Designing a small binder for Stefin-2-like

A glutamate stands out from a helix of our target, Stefin-2-like from Xenopus laevis, and faces a row of positively charged side chains on a 66-residue minibinder. Every structure and every shift in binding discussed here is computed, and none is measured.

The target sequence is: MESSLLLGGFSEVQPAANEAEVLEICDKIRPEVEAKIGENFAEFQAIEYRMQVVAGMIYLIKVYTGNGEYLHIEVLSNLEGGGLELLKYERGKSRDDLLRP

The starting binder is: MDYRSFSDEELERQITFLIYKIARRQRRLREAGGDSERSERIRRQITFLMEELFRALEEAARRANQ

Predicted starting complex, target first:
């Protein structure tokens, strides 16, 4: 029961396909991501993710935005009814770039 | 998580939150016939969340015994 002490508490990476919870999170956070970046993406497809239990849950998600470009976004699902907050993002990622907190 | 720093309200909300996340995954596990790799991933997620729930419940029990 000590796995969180060794890895900073994030899960292993998992595919987002068929994961309704992660897909819903991605859909809901998309407008805030687009507003902060200042760009409307043609695609916004969750590819894979990791999660960490905090006060709520942090999701670290790899998102395909089209034209071979990926984002890594960090999203908090908070304790206030699971409201979503964009914590940070990194753009200019490739498919094979590792999801790192 | 170190739950000693949570307020009583935060701890209660966290326990409720974790129970909900676990229950959602238990439903998905029952619905994931035939696909053993997906079932194993879901079971690992449940274990991951159950470990955290246990820690939160231990702190709640500690407070109740004060």
């Amino acid at each position: 029961m000590e796995s969180s002490l060794l890895l900073g508490g994030f899960s292993e990476v998992q595919p987002a396909a068929n994961e309704a919870e992660v897909l819903e999170i991605c859909d809901k956070i998309r407008p805030e991501v687009e507003a902060k970046i200042g760009e409307n993406f043609a695609e916004f497809q969750a590819i894979e993710y990791r999660m960490q239990v905090v006060a709520g849950m942090i999701y670290l998600i790899k998102v395909y935005t089209g034209n071979g470009e990926y984002l890594h976004i960090e999203v908090l699902s908070n304790l206030e009814g699971g409201g979503l907050e964009l914590l940070k993002y990194e753009r200019g990622k490739s498919r094979d770039d590792l999801l790192r907190p | 998580m170190d739950y000693r720093s949570f307020s009583d309200e935060e701890l209660e909300r966290q326990i409720t939150f974790l129970i909900y996340k676990i229950a959602r995954r238990q439903r998905r596990l029952r619905e994931a016939g035939g696909d053993s790799e997906r079932s194993e991933r879901i079971r690992r997620q449940i274990t991951f969340l159950m470990e955290e729930l246990f820690r939160a419940l231990e702190e709640a029990a500690r407070r109740a015994n004060q």

That glutamate is target E21, with E19 and E24 nearby. The site also includes a greasy patch formed by target M51, V53, M57 and L79. The binder meets it with an opening loop and two helices. Each candidate changes the binder and is compared with the baseline, the best design so far.

Problem. Suppose someone swaps in K21->F, R25->W and F48->N. Is that a predicted upgrade for binding?

Solution. No, a downgrade. In the first helix, binder K21 and R25 both form salt bridges with target E21, which their aromatic replacements cannot do, though both pack against target M51. In the second helix, the small, polar N48 gives up the phenylalanine's contact with target S11 and M51. The binder shifts, and the baseline stays.

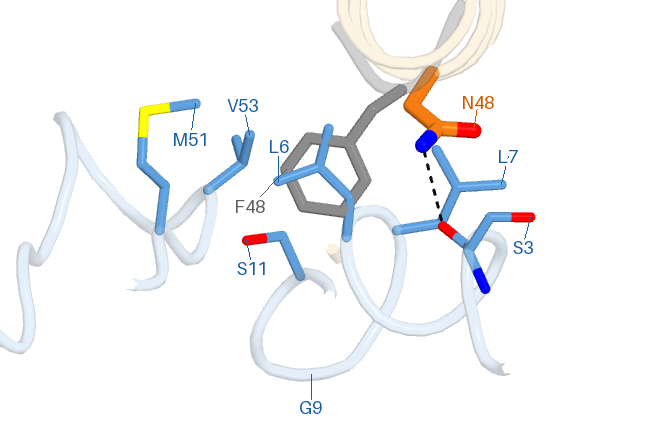
F48->N near target S11, M51 and V53, with the old side chain gray, the new one orange and target residues blue. Only one of the repeated predictions is pictured each time, with dashes for its possible hydrogen bonds; the text goes by what most predictions agree on, which may be fewer bonds.

Problem. Could R28->K and R44->E cost the binder some of its modelled grip?

Solution. Yes, the predicted grip loosens. In the first helix, lysine keeps the arginine's salt bridge to target E19. In the second, reversing the charge at 44 removes a bridge to target E12. Either change could be responsible.

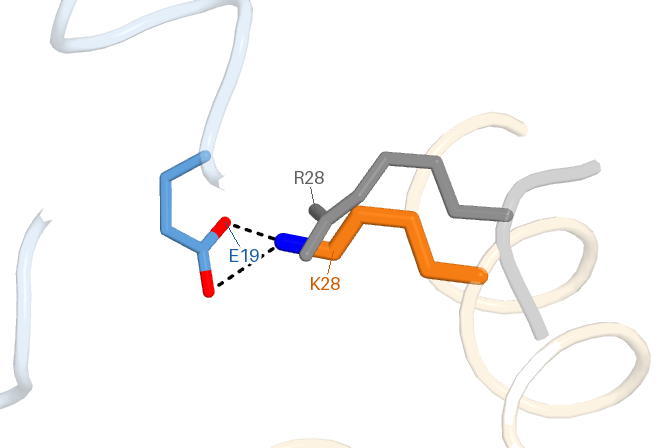
R28->K beside target E19.

Problem. Can you tell me whether K21->H and R44->E damage the predicted interface?

Solution. No, they likely benefit binding in the model. Histidine only grazes target E21 and Y59, where lysine made a salt bridge and a hydrogen bond, and binder E44 has no lasting partner. However, binder R28 now also reaches target E21, and binder Q45 gains a hydrogen bond to target E19. Perhaps the shorter histidine makes room for the arginine. Both changes enter the baseline.

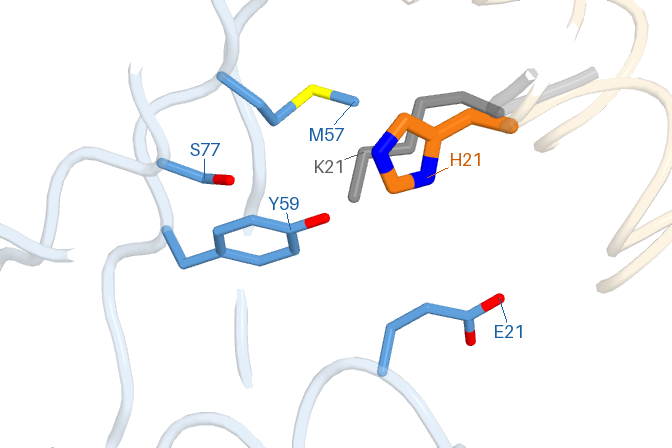
K21->H among target E21, M57, Y59 and S77.

Problem. Is the R28->K, R41->Y variant a weaker or stronger predicted partner?

Solution. Much weaker, it appears. Binder R28 spans target E19 and E21, while lysine, with its smaller charged tip, holds only E19. In the second helix, tyrosine keeps the contact of R41 with target P15 and adds target Q14, but binder Q45 loses its bond to target E19.

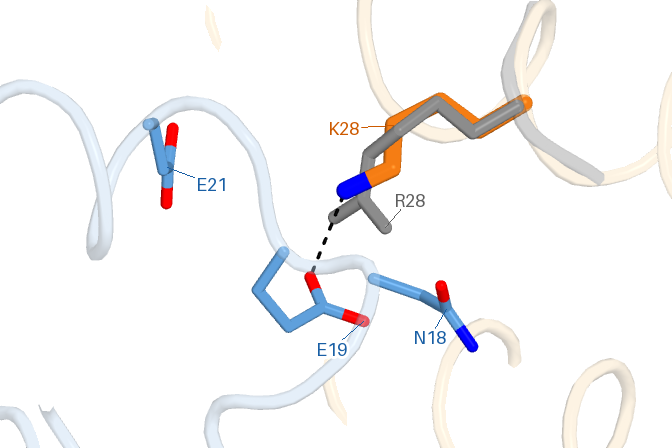
R28->K near target N18, E19 and E21.

Problem. Suppose we make E10->P, R28->K and R41->Y together. Does the model see an upgrade?

Solution. No, a large predicted downgrade. Position 10 merely brushes target L79 before and after, though proline may disturb the first helix. The previous candidate's losses recur, and binder R24 also stops packing against target E21.

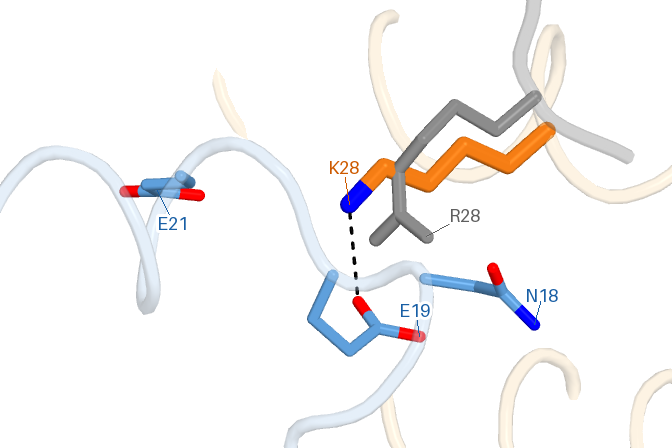
R28->K with target N18, E19 and E21.

Problem. Could R41->S, Q45->P and E52->L loosen the computed grip?

Solution. Yes, it is predicted to loosen greatly, and the model finds no reliable placement for the binder. In the baseline, binder R41 rests on target P15, binder E52 rests on target V53, and binder Q45 hydrogen-bonds to target Q14, E19 and Y49. Proline cannot make those bonds and may kink the second helix, though it is not tested alone.

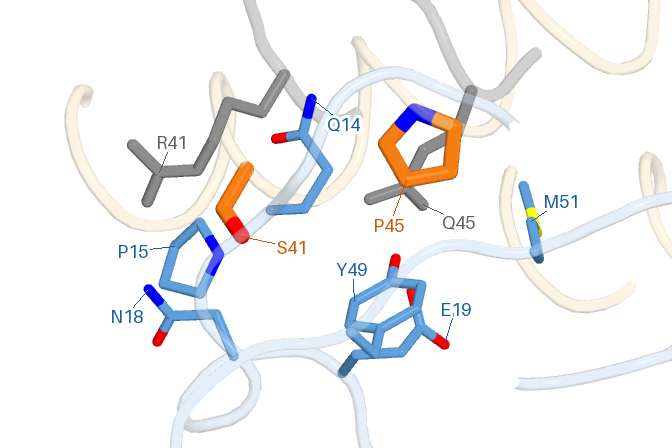
Q45->P and R41->S near target Q14, P15, E19 and Y49.

Problem. Do R28->K, S39->G and Q45->S damage the modelled interface?

Solution. Yes, predicted binding suffers badly. Lysine again misses target E21, and serine at 45 seems too short for the glutamine's hydrogen bonds, only skimming target Q14 and M51. Position 39 holds no partner either way, although glycine tends to destabilize helices. A new bridge from binder R38 to target E19 does not compensate.

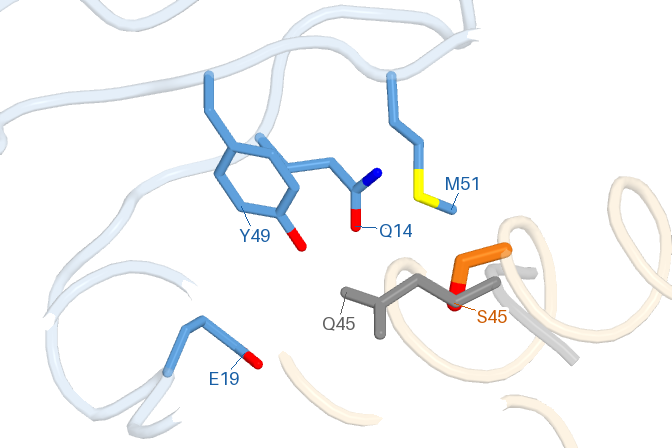
Q45->S facing target Q14, E19, Y49 and M51.

Problem. Is the R28->K, R38->E variant expected to be a weaker or stronger partner?

Solution. Weaker, by the prediction. In the second helix, binder R38 donates a hydrogen bond to the backbone of target N18, which glutamate cannot do. The links from binder position 28 to target E21 and from binder Q45 to target E19 also go.

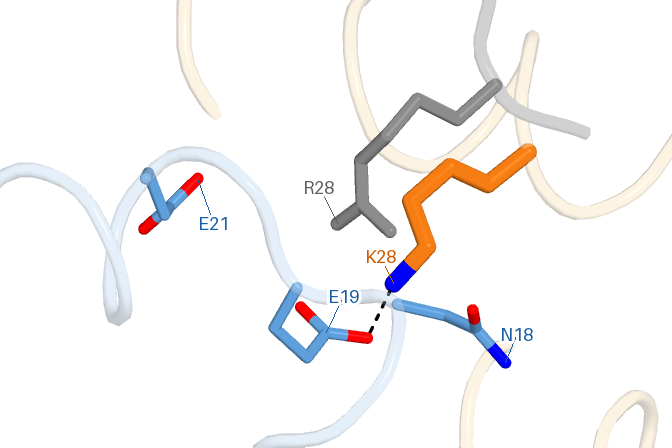
R28->K alongside target N18, E19 and E21.

Problem. Suppose someone tries F6->V, Q14->A and H21->L. Would that upgrade predicted binding?

Solution. No, the model gives a steep downgrade and cannot place the binder with confidence. In the baseline, F6 in the binder's loop lies against target A55, and binder Q14 hydrogen-bonds to the backbone of target V54 and G56. Valine has less reach and alanine's side chain cannot hydrogen-bond, so the hold on this target loop plausibly fails. Binder H21 has little direct contact to lose.

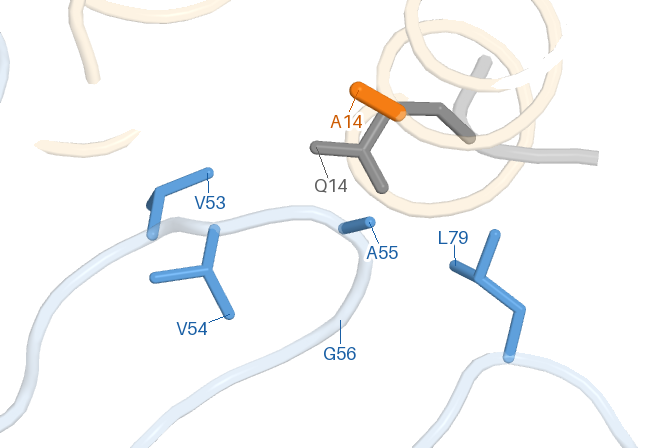
Q14->A beside target V54, A55 and G56.

Problem. Could Y3->I and R13->V cost the binder some predicted grip?

Solution. Yes, the modelled grip loosens sharply. Isoleucine in the loop loses the tyrosine's faint touch on target V53. Valine in the first helix still packs against target L79 but has no charge for the arginine's bridge to target E80. That is the clearest loss, and a new contact from binder H21 to target M57 does not offset it.

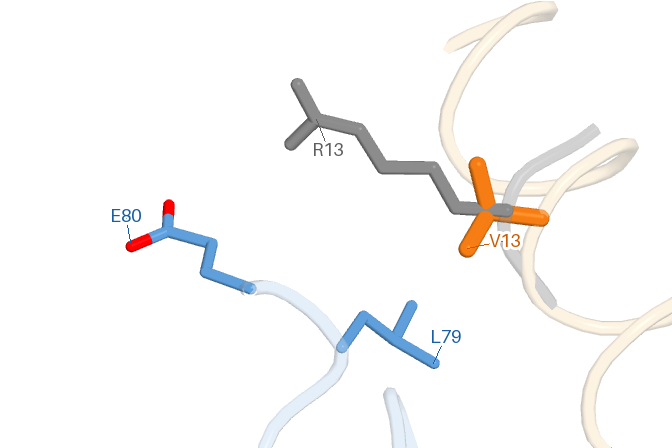
R13->V next to target L79 and E80.

Problem. Can you say whether F17->I, R25->D and R28->F damage the computed interface?

Solution. Yes, binding is expected to suffer heavily. In the first helix, binder F17 covers target G56, M57 and L79, whereas isoleucine misses L79. Aspartate at 25 brings a negative charge toward target E21 and loses the bridge. Phenylalanine at 28 trades its bridges to target E19 and E21 for packing on target Q14. The binder shifts, and its R13 lets go of target E80.

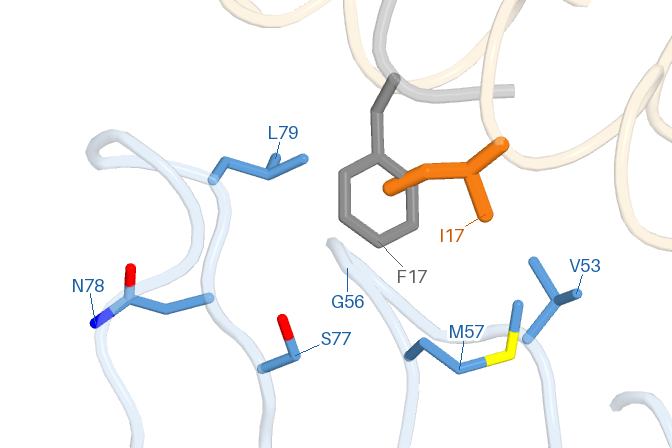
F17->I against target G56, M57 and L79.

Problem. Is the R13->K, R38->E, E52->Y variant a weaker or stronger partner in the model?

Solution. Stronger, it appears from the prediction. Lysine preserves both the packing on target L79 and the bridge to target E80. Binder E38 gives up the hydrogen bond and just grazes target N18. In the second helix, tyrosine packs on target V53 as glutamate did, and its ring may suit that greasy neighbor better. The contacts do not single out a cause. All three changes join the baseline.

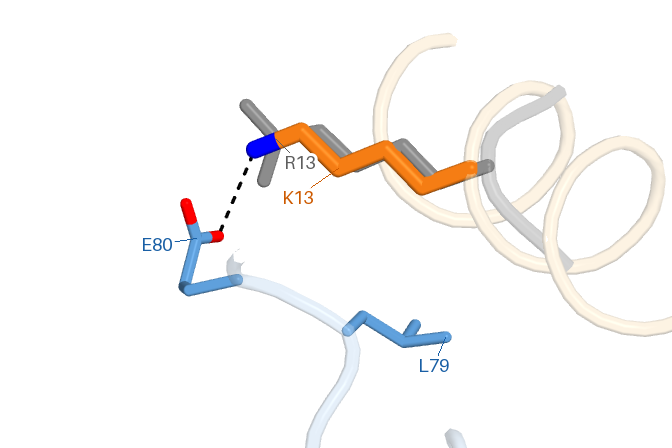
R13->K next to target L79 and E80.

Problem. Suppose F17->V, R28->M and E38->P go in. Is that a computed upgrade?

Solution. No, a severe predicted downgrade. The small valine loses the ring's hold on target G56, M57 and L79, and the uncharged methionine releases target E19 and E21. Proline at 38 keeps no contact and may strain the helix. The binder moves, and its R24 and R25 lose bridges to target E24 and E21, respectively.

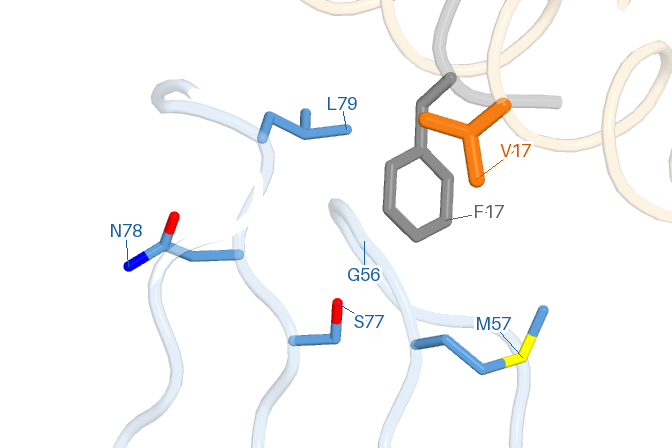
F17->V near target G56, M57 and L79.

Problem. Could S5->E and E10->P weaken the modelled grip?

Solution. Yes, the predicted grip slackens greatly. Position 5 has no stable partner before or after, and position 10 loses only a light touch on target L79. Yet the binder shifts, with its M1 leaving target V54 and its F6 leaving target A55. Proline early in the first helix may be repositioning the loop.

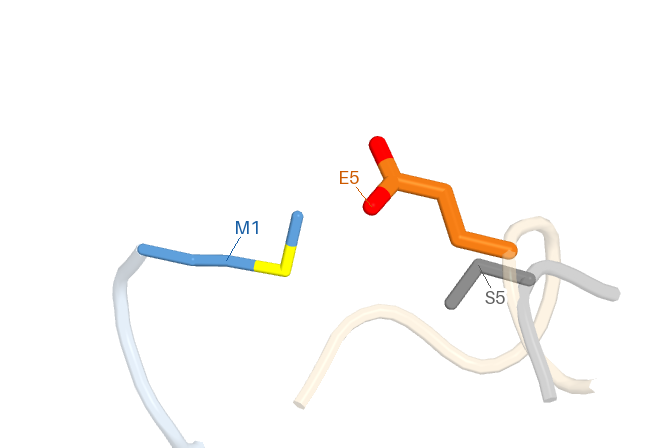
S5->E with target M1.

Problem. Do E10->P, R41->Y and L57->E harm the predicted interface?

Solution. Yes, modelled binding suffers greatly. Proline still brushes target L79, and tyrosine again adds target Q14 to P15. Binder position 57 makes no lasting target contact, so a charge there may instead upset the binder's own packing. Binder R24 swaps target E24 for E19, binder Q45 loses target E19, and binder L49 leaves target M57.

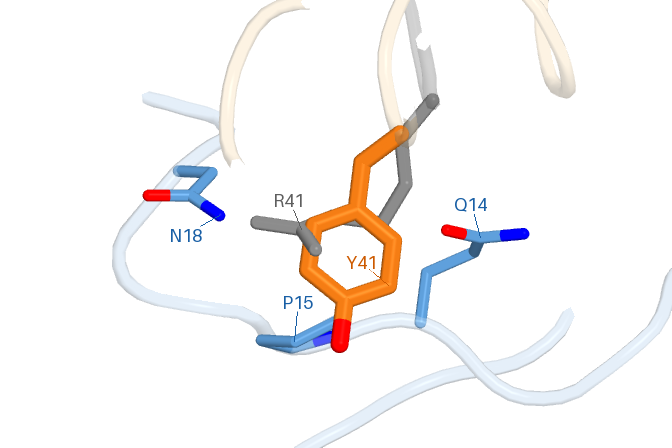
R41->Y by target Q14, P15 and N18.

Problem. Is the R28->K, R41->Y, Q45->S variant a weaker or stronger computed partner?

Solution. Weaker, the model suggests. Lysine trades the bridges to target E19 and E21 for a backbone hydrogen bond at target N18. Tyrosine lies on target Q14 and P15, and serine loses the glutamine's hydrogen bonds. Binder R24 and R25 pick up target E19, but they do so in the previous candidate too, so the contacts do not explain the milder drop.

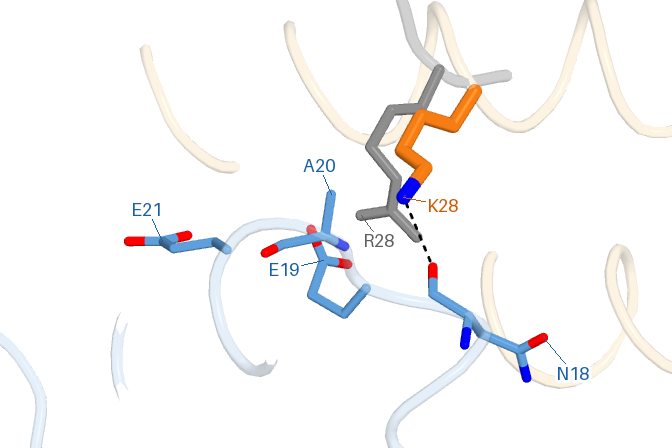
R28->K near target N18, E19, A20 and E21.

Problem. Suppose we swap in R25->K, F48->Y and Y52->L. Would the model call that an upgrade?

Solution. No, a major predicted downgrade. Lysine bridges to target E19 instead of E21. Binder F48 packs on target M51 and V53, but tyrosine keeps only V53, perhaps because its hydroxyl suits the patch poorly. Leucine at 52 retains target V53. Nearby, binder Q45 loses its bonds to target Q14 and E19, and binder L49 loses target M57.

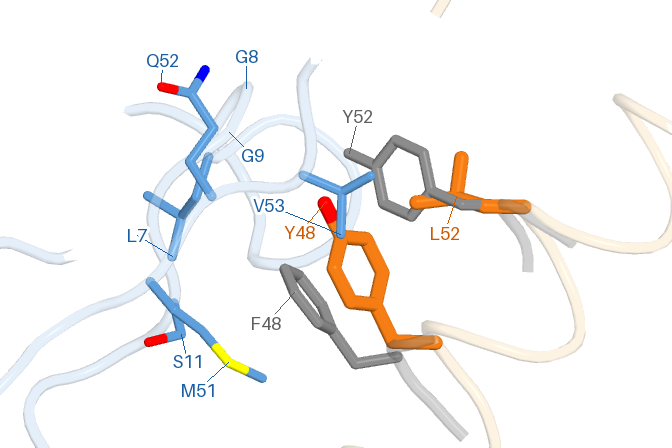
F48->Y and Y52->L near target S11, M51 and V53.

Problem. Could R41->Y and L57->E cost the binder part of its predicted grip?

Solution. Yes, the computed grip loosens a great deal. Tyrosine again packs on target Q14 as well as P15, while binder position 57 still has no steady partner. Binder Q45 loses its bonds to target Q14 and E19, and binder R24 again exchanges target E24 for E19. The ring may crowd this polar network, although R41->Y is never tried alone.

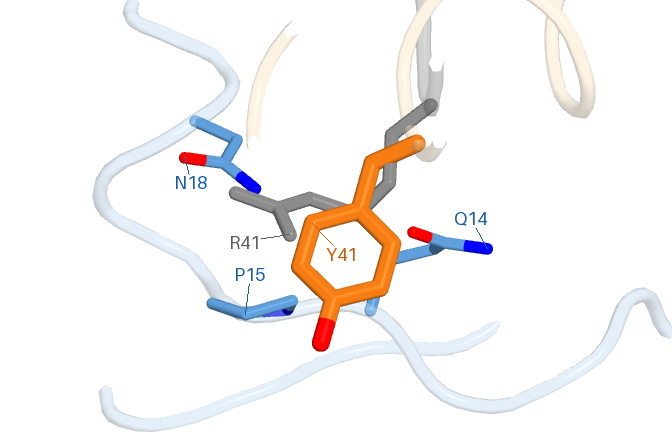
R41->Y with target Q14, P15 and N18.

The best design overall carries R13->K, K21->H, R38->E, R44->E and E52->Y. It ranks far above the start in predicted binding, with a confidently modelled interface.

Its sequence is: MDYRSFSDEELEKQITFLIYHIARRQRRLREAGGDSEESERIREQITFLMEYLFRALEEAARRANQ

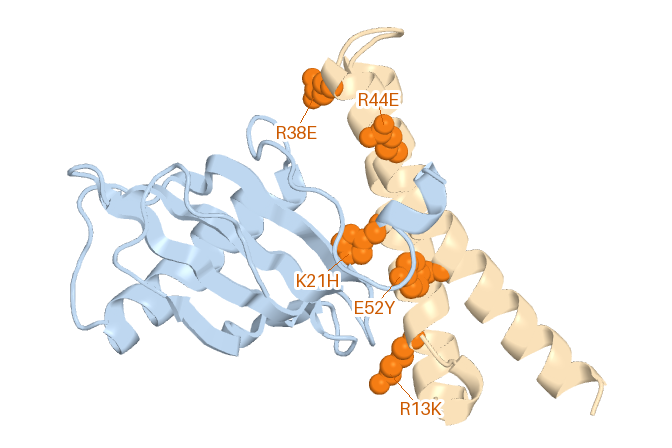
The final complex, with the target pale blue, the binder pale orange and side chains that differ from the start as orange spheres.

So what does this target want? Since changes always come in groups, the lessons are inferences. The predictions favor arginines at binder positions 24, 25 and 28, facing target E19, E21 and E24, with histidine at 21 beside them. They favor a long positive side chain at 13 for target E80, where either lysine or arginine makes the bridge. Glutamates at 38 and 44 are tolerated.

For the greasy patch, the predictions favor phenylalanine at binder 17 and 48, leucine at 49 and tyrosine at 52, with binder M1 and F6 covering target V53 to A55. They favor glutamine at binder 14 for the backbone of target V54 and G56, and at binder 45 for target Q14, E19 and Y49, with binder R41 resting on target P15.

The predictions weigh against prolines in the binder's helices, smaller side chains at 17 or 45, lysine at 28, tyrosine at 41 and glutamate at 57, since every candidate carrying one of these falls below its baseline.